# A nanobody against a Citrobacter tail fiber assembly protein

The surface covered by this nanobody (VHH) was almost entirely helical: a hydrophobic patch bordered by acidic side chains, on a tail fiber assembly protein from the Citrobacter freundii complex.

Target sequence: MPAWIDKPPITHAEEVIKANNEKHGRIVEAVNLMNNNQWVGKAILGRLDVNEMKMYNVWLDYLEKLEAVDPSTASNIIFPDKPC

Starting nanobody: EVQLVESGGGVVQPGGSLRLSCAASGFTLSDYILYWYRQAAGIERELIASISSDSSIYYVDSVKGRFTISRDNSENTMYLQMNSLRAEDTGLYYCAALYELGYGFTRMYWGQGTLVTVSS

Predicted starting complex, target first:
């Protein structure tokens, strides 16, 4: 390694691992939040109120965007914004 | 804005016919499982018919042979043809659309209902 590098650059393989870990962590967080709110059961039974329906659909949109992220393009990855 | 809107309800004599429509806006029905439910006064809402995205159809026994569910994906609309209507068919008729996502989650949309009254 040239002496002018304080630390080695992250390899493409390392970037893919970091992106995959980020994707997985965000999916787990979304899944846990939606399960803890019991939205899927309420949706099927028609028991979501207007505010719950809005939030459920926003988190479902986020989950779908996360699933579409391809970690193999790690250097160009833009993760979707997490819902409030 | 996502909506399902039922129409075609009304008052009809026993033995008569009605055709209900369920029009979707803000989303495309083609990949959804579609349902008709009905609710008589004082009773829980009951499933009466469904049509899957692959056109597999289910009817509850009480409507089998009298009701026909269909879908027209080009018009983004589902239909329920109701023939040989009986007094016990009176109720609010709701459409619903279901799409399954990964991780066990679903998108589920409900209409507001259309009233069918079967009386002499």
């Amino acid at each position: 390694m040239p002496a002018w590098i304080d630390k080695p650059p992250i390899t493409h393989a390392e970037e893919v691992i970091k992106a995959n870990n980020e994707k997985h962590g965000r999916i787990v967080e979304a899944v846990n939040l939606m399960n803890n709110n019991q939205w899927v059961g309420k949706a099927i039974l028609g028991r979501l109120d207007v505010n719950e329906m809005k939030m459920y659909n926003v988190w479902l949109d986020y989950l779908e965007k996360l699933e579409a992220v391809d970690p193999s393009t790690a250097s160009n990855i833009i993760f979707p914004d997490k819902p409030c | 804005e996502v909506q399902l809107v039922e129409s075609g309800g009304g008052v009809v004599q026993p033995g008569g016919s009605l055709r209900l429509s369920c029009a979707a806006s803000g989303f495309t029905l083609s990949d959804y499982i579609l349902y008709w439910y009905r609710q008589a006064a004082g009773i829980e809402r009951e499933l009466i018919a469904s049509i899957s995205s692959d056109s597999s159809i289910y009817y509850v026994d009480s409507v089998k042979g009298r009701f026909t569910i269909s879908r027209d994906n080009s018009e983004n609309t589902m239909y329920l043809q109701m023939n040989s209507l009986r007094a016990e068919d009176t109720g609010l008729y709701y459409c619903a659309a279901l799409y399954e996502l990964g991780y066990g989650f679903t998108r589920m949309y409900w209409g507001q209902g259309t009233l069918v009254t079967v009386s002499s």

All structures and changes in binding were computed, not measured at the bench. Residues are numbered sequentially along each chain, not by an antibody scheme.

The starting binder relied on its CDR3 loop. Its Y103 and F105 covered target I27, V31, M34, V40, L60 and L63, while its L101 lay against target L60 and E64. Binder R107 formed salt bridges with target D61 and E64, and framework W110 hydrogen-bonded to the backbone of target A43. Each variant was made from the best design so far, called the template.

## 1. T106V

T106V, in CDR3, was predicted to be advantageous and entered the template. Valine kept the backbone hydrogen bond to target Y56 and added contact with target I44. Exchanging a hydroxyl for a methyl probably suited this nonpolar neighbor without adding much bulk.

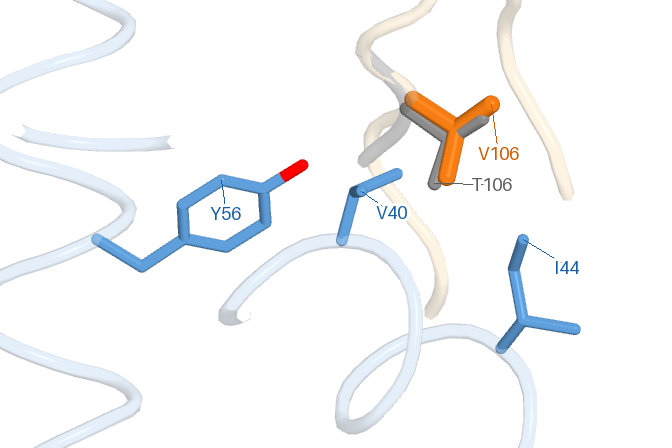
T106V, with the old side chain in gray, the new in orange, and target V40, I44 and Y56 in blue. These views use one predicted model apiece and draw its polar contacts as dashes; the text goes by what most predictions agree on, which may be fewer bonds.

## 2. V106F

With V106F, predicted affinity fell sharply. Valine had fitted against target I44 and Y56, whereas this variant could not be placed reliably on the target. The ring may have been too large for the space.

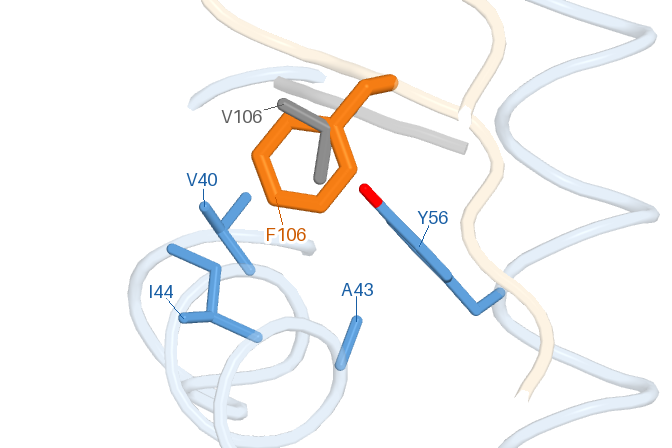
V106F beside target V40, A43, I44 and Y56.

## 3. S52L+G102P

S52L in CDR2 and G102P in CDR3 together raised predicted affinity, and both were kept. Neither position touched the target consistently before or after, and binder Y103 lost contact with target L63, so contacts did not explain the gain. Proline may have steadied the loop, but neither mutation was tested alone.

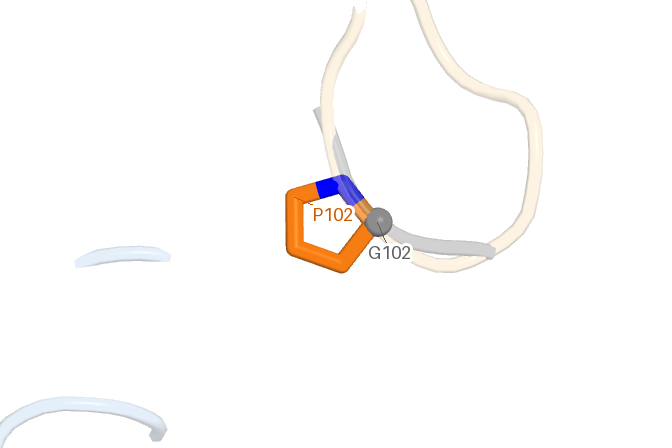
G102P, with no target residue near enough to draw.

## 4. M108Q

M108Q, in CDR3, was predicted to be damaging. Methionine had rested on target A43 and I44, while glutamine only grazed A43. Although binder Y103 regained target L63, a polar amide was probably a poor cover for this nonpolar spot.

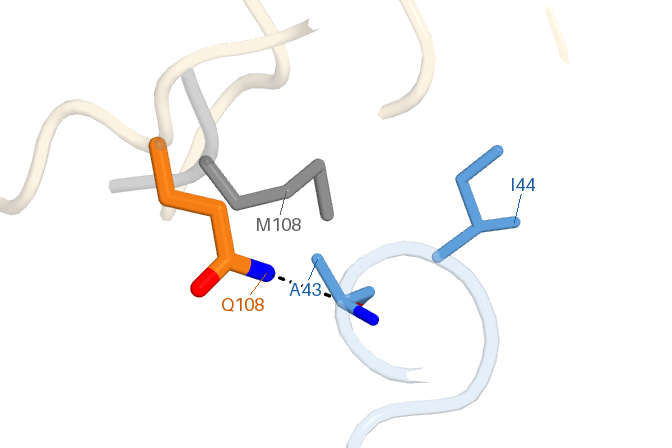
M108Q beside target A43 and I44.

## 5. Y103N

Y103N lowered predicted affinity greatly. This CDR3 tyrosine had lain against target I27, V31 and E67, also hydrogen-bonding to E67. Asparagine gave no dependable binding arrangement, perhaps because it was too short and polar to replace the ring.

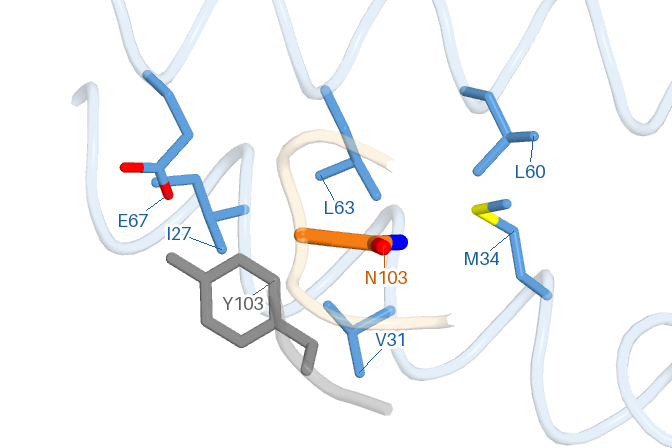
Y103N laid onto the template's pose, with target I27, V31, M34, L60, L63 and E67.

## 6. P102I

P102I was predicted to be severely damaging. Proline had made no lasting target contact, yet with isoleucine the binder's placement became uncertain. This suggested a role in shaping CDR3, since proline restricts the backbone in a way isoleucine cannot.

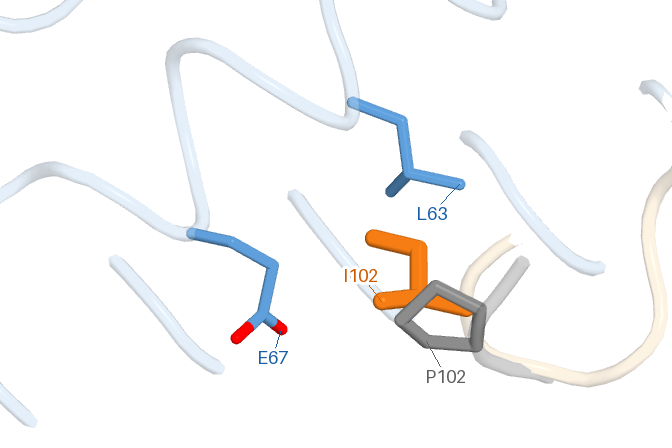
P102I with target L63 and E67.

## 7. V106F

V106F, now in the template carrying L52 and P102, again caused a steep fall in predicted affinity. Valine's backbone had bonded to target Y56, but phenylalanine yielded no credible complex. The intervening mutations had apparently made no room for it.

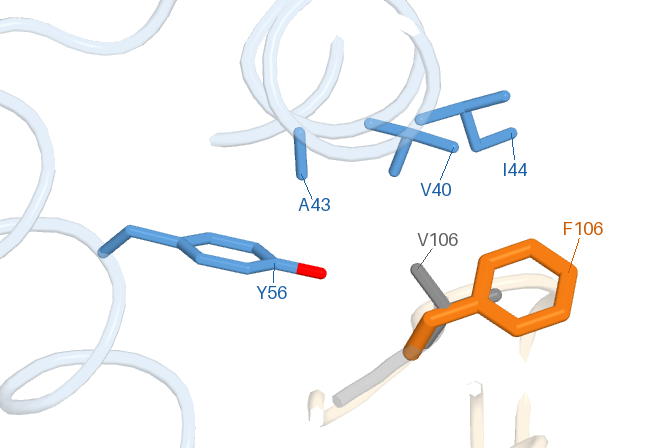
V106F among target V40, A43, I44 and Y56.

## 8. Y103K

Y103K was predicted to be highly damaging. Tyrosine's contacts with target I27, V31 and E67 gave way to an unresolved interface. Lysine could in principle pair with E67, but charge seemed no substitute for a broad aromatic face.

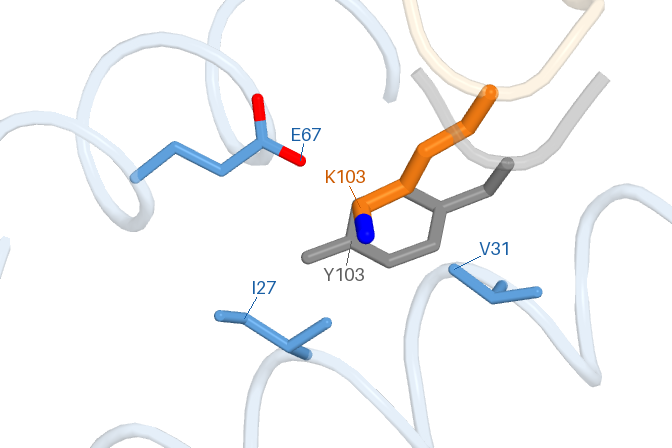
Y103K beside target I27, V31 and E67.

## 9. G104A+V106G

With G104A+V106G in CDR3, predicted affinity fell a long way. Binder G104 had brushed target V40, and V106 had bonded to target Y56, but the variant had no trustworthy placement. Alanine may have strained the loop, or glycine at 106 loosened it; the effects could not be separated.

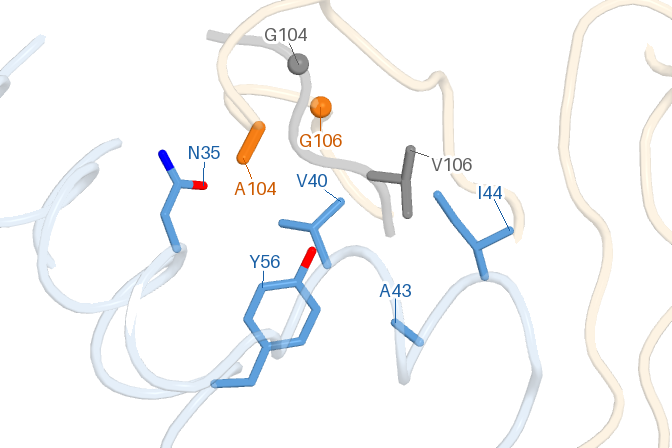
G104A+V106G with target N35, V40, A43, I44 and Y56.

## 10. F105V+V106F

F105V+V106F was predicted to be strongly damaging. Binder F105 had covered target V31, M34, V40, L60 and L63, beside V106's bond to target Y56. No convincing complex remained. Because V106F alone had a similar effect, this said little about valine at 105.

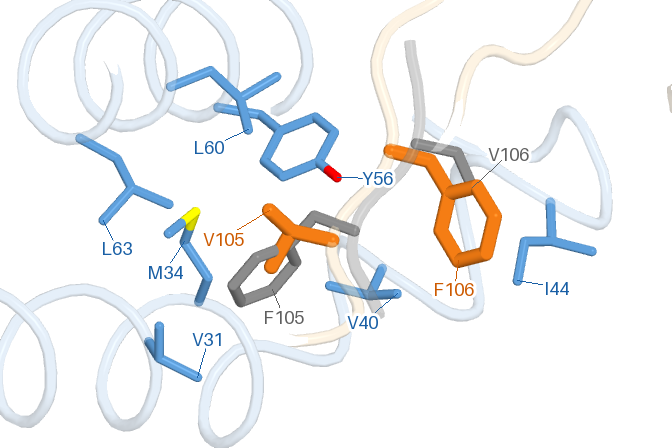
F105V+V106F with target V31, M34, V40, I44, Y56, L60 and L63.

## 11. L101Y

L101Y, in CDR3, reduced predicted affinity sharply. Tyrosine kept leucine's contact with target L60 and added E64. Elsewhere, binder Y103 gained target L63, while binder L98 lost target I44. The larger ring may have shifted the loop, though the contacts hardly explained so large a fall.

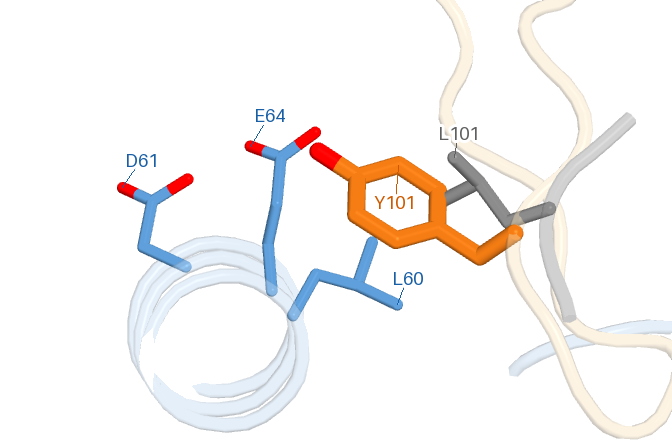
L101Y beside target L60, D61 and E64.

## 12. Y103W

With Y103W, predicted affinity fell, though less than with asparagine or lysine. Tryptophan still covered target I27, V31 and E67 and reached L63, and binder Y35 gained target I44, but the hydrogen bond to E67 disappeared. Both tyrosine's ring and its hydroxyl therefore seemed useful.

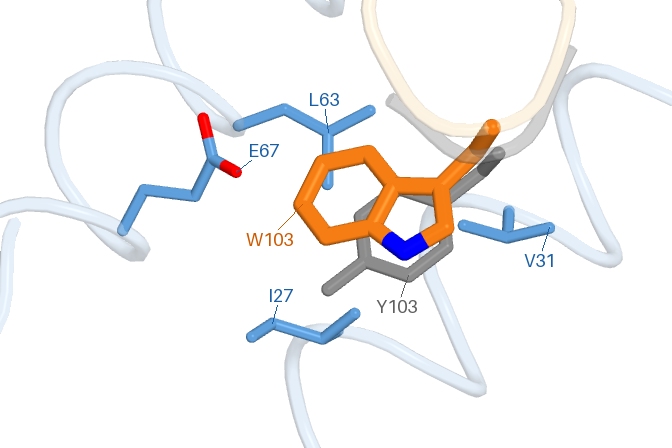
Y103W beside target I27, V31, L63 and E67.

## 13. I33L+F105M

I33L+F105M was predicted to be advantageous and became the template. In CDR1, L33 just reached target I44, where isoleucine had made no consistent contact. Binder M105 kept target V31, M34, V40 and L60 but lost L63, which binder Y103 picked up. Flexible methionine may have fitted more easily, although this pair could not show which mutation helped.

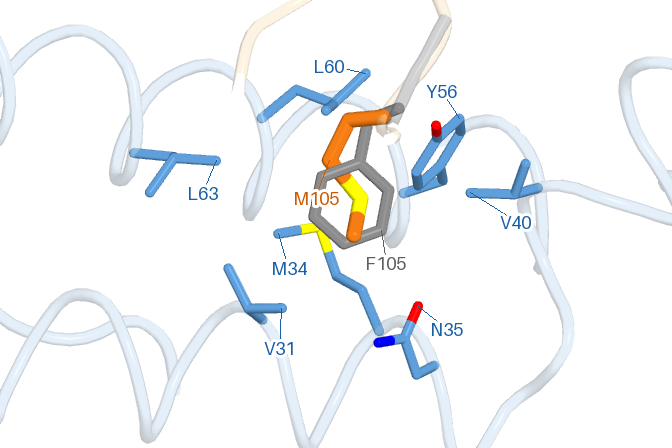
F105M among target V31, M34, N35, V40, Y56, L60 and L63.

## 14. L98Y

With L98Y in CDR3, predicted affinity rose, and the mutation was carried forward. Leucine had touched target I44, whereas tyrosine had no steady target partner. Binder L101, M105 and V106 gained target E64, L63 and I44, respectively, while M105 lost target V31 and R107 lost its hydrogen bond to target N57. The benefit was probably indirect, through a resettling of the loop.

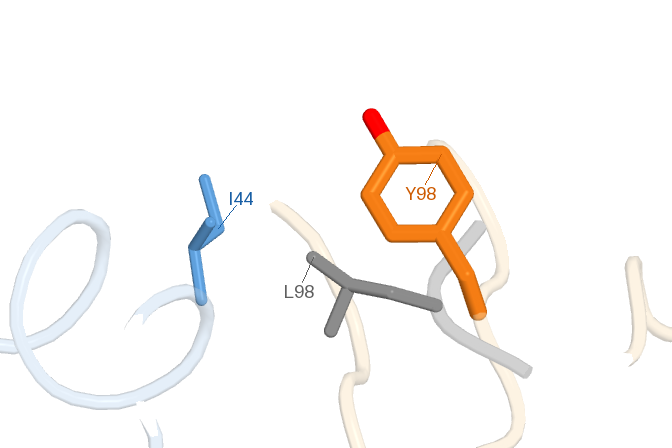
L98Y with target I44.

## 15. M105Y+V106Y

M105Y+V106Y was predicted to be severely damaging. The old pair had covered target M34, V40, I44, L60 and L63, but the tyrosines left the binding geometry undetermined. Crowding at 106 would agree with V106F, though either mutation could have contributed.

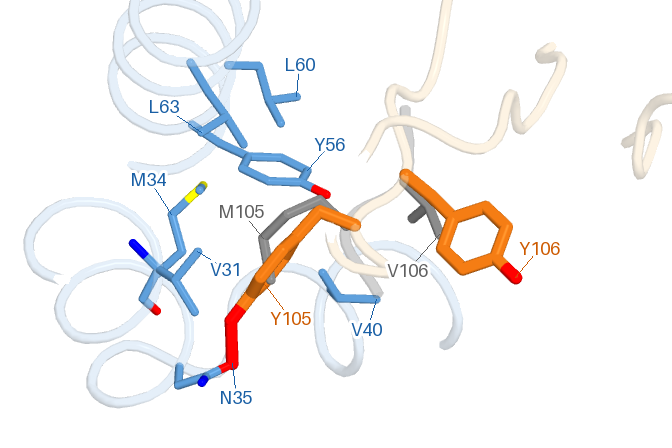
M105Y+V106Y with target V31, M34, N35, V40, Y56, L60 and L63.

## 16. M105F

The reversion M105F lowered predicted affinity. Phenylalanine retained methionine's partners and added target V31 and N35, so wider contact did not mean a better design. This isolated a preference for methionine in this template, perhaps because its flexible chain adapted better to the helical surface.

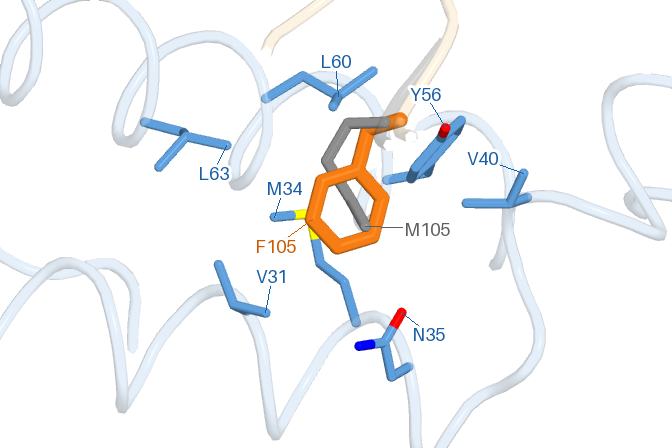
M105F among target V31, M34, N35, V40, Y56, L60 and L63.

## 17. M105F+V106P

With M105F+V106P, predicted affinity fell steeply. Valine had touched target V40 and I44 and bonded through its backbone to Y56; the variant gave no reliable complex. The loss exceeded that of M105F alone, suggesting that proline distorted this stretch of backbone.

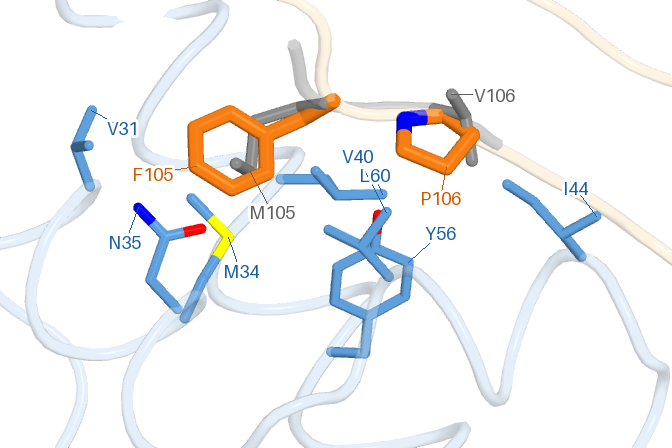
M105F+V106P with target V31, M34, N35, V40, I44, Y56 and L60.

## 18. M108F

M108F was predicted to be tolerated, and the template stayed unchanged. Phenylalanine covered target A43 and I44 as methionine had, and binder Y109 gained a hydrogen bond to target N57. Taken with M108Q, this suggested that hydrophobicity mattered more here than exact shape.

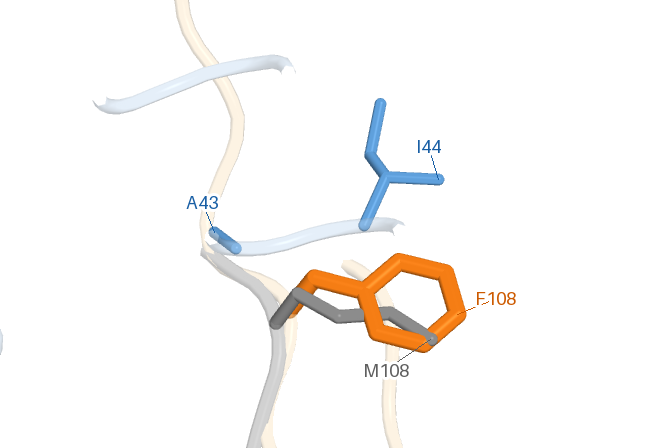
M108F beside target A43 and I44.

## 19. G104P

G104P was predicted to be highly damaging. Glycine had only skimmed target V40, yet proline left the binder without a clear placement. The loop may have needed backbone angles that proline cannot adopt.

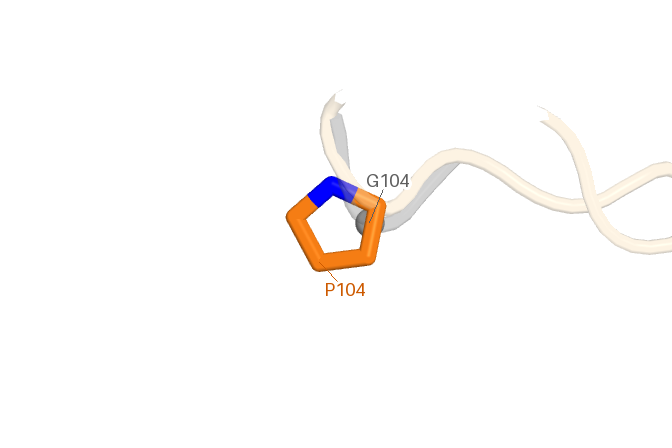
G104P, with no target residue close enough to show.

## What this target wants from a binder

The best design was variant 14, carrying I33L+S52L+L98Y+G102P+F105M+T106V. It ranked far above the start, and its interface was predicted with moderate confidence.

Final nanobody: EVQLVESGGGVVQPGGSLRLSCAASGFTLSDYLLYWYRQAAGIERELIASILSDSSIYYVDSVKGRFTISRDNSENTMYLQMNSLRAEDTGLYYCAAYYELPYGMVRMYWGQGTLVTVSS

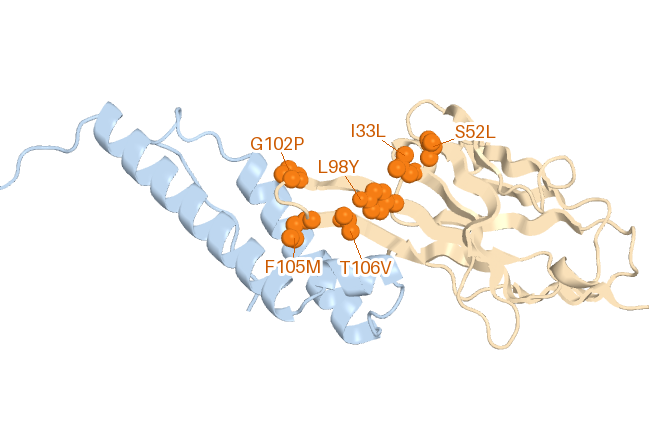
The final complex, with the target pale blue, the binder pale orange, and side chains differing from the start as orange spheres.

The predictions favored a largely hydrophobic CDR3 across the target's helices. At binder position 103 they preferred tyrosine, covering target I27, V31 and L63 and hydrogen-bonding to E67. They also favored leucine at 101 against target L60, flexible methionine at 105 over M34, V40, L60 and L63, compact valine at 106 beside V40 and I44, and methionine or phenylalanine at 108 over A43 and I44.

Binder R107 supplied salt bridges to target D61 and E64, and binder W110 bonded to the backbone of target A43, but neither was varied. Binder Y98, P102 and G104 were favored despite little direct contact, probably for their effect on loop shape.

The predictions argued against tyrosine at 101, isoleucine at 102, loss of the ring at 103, proline at 104, aromatic bulk at 106 and a polar amide at 108.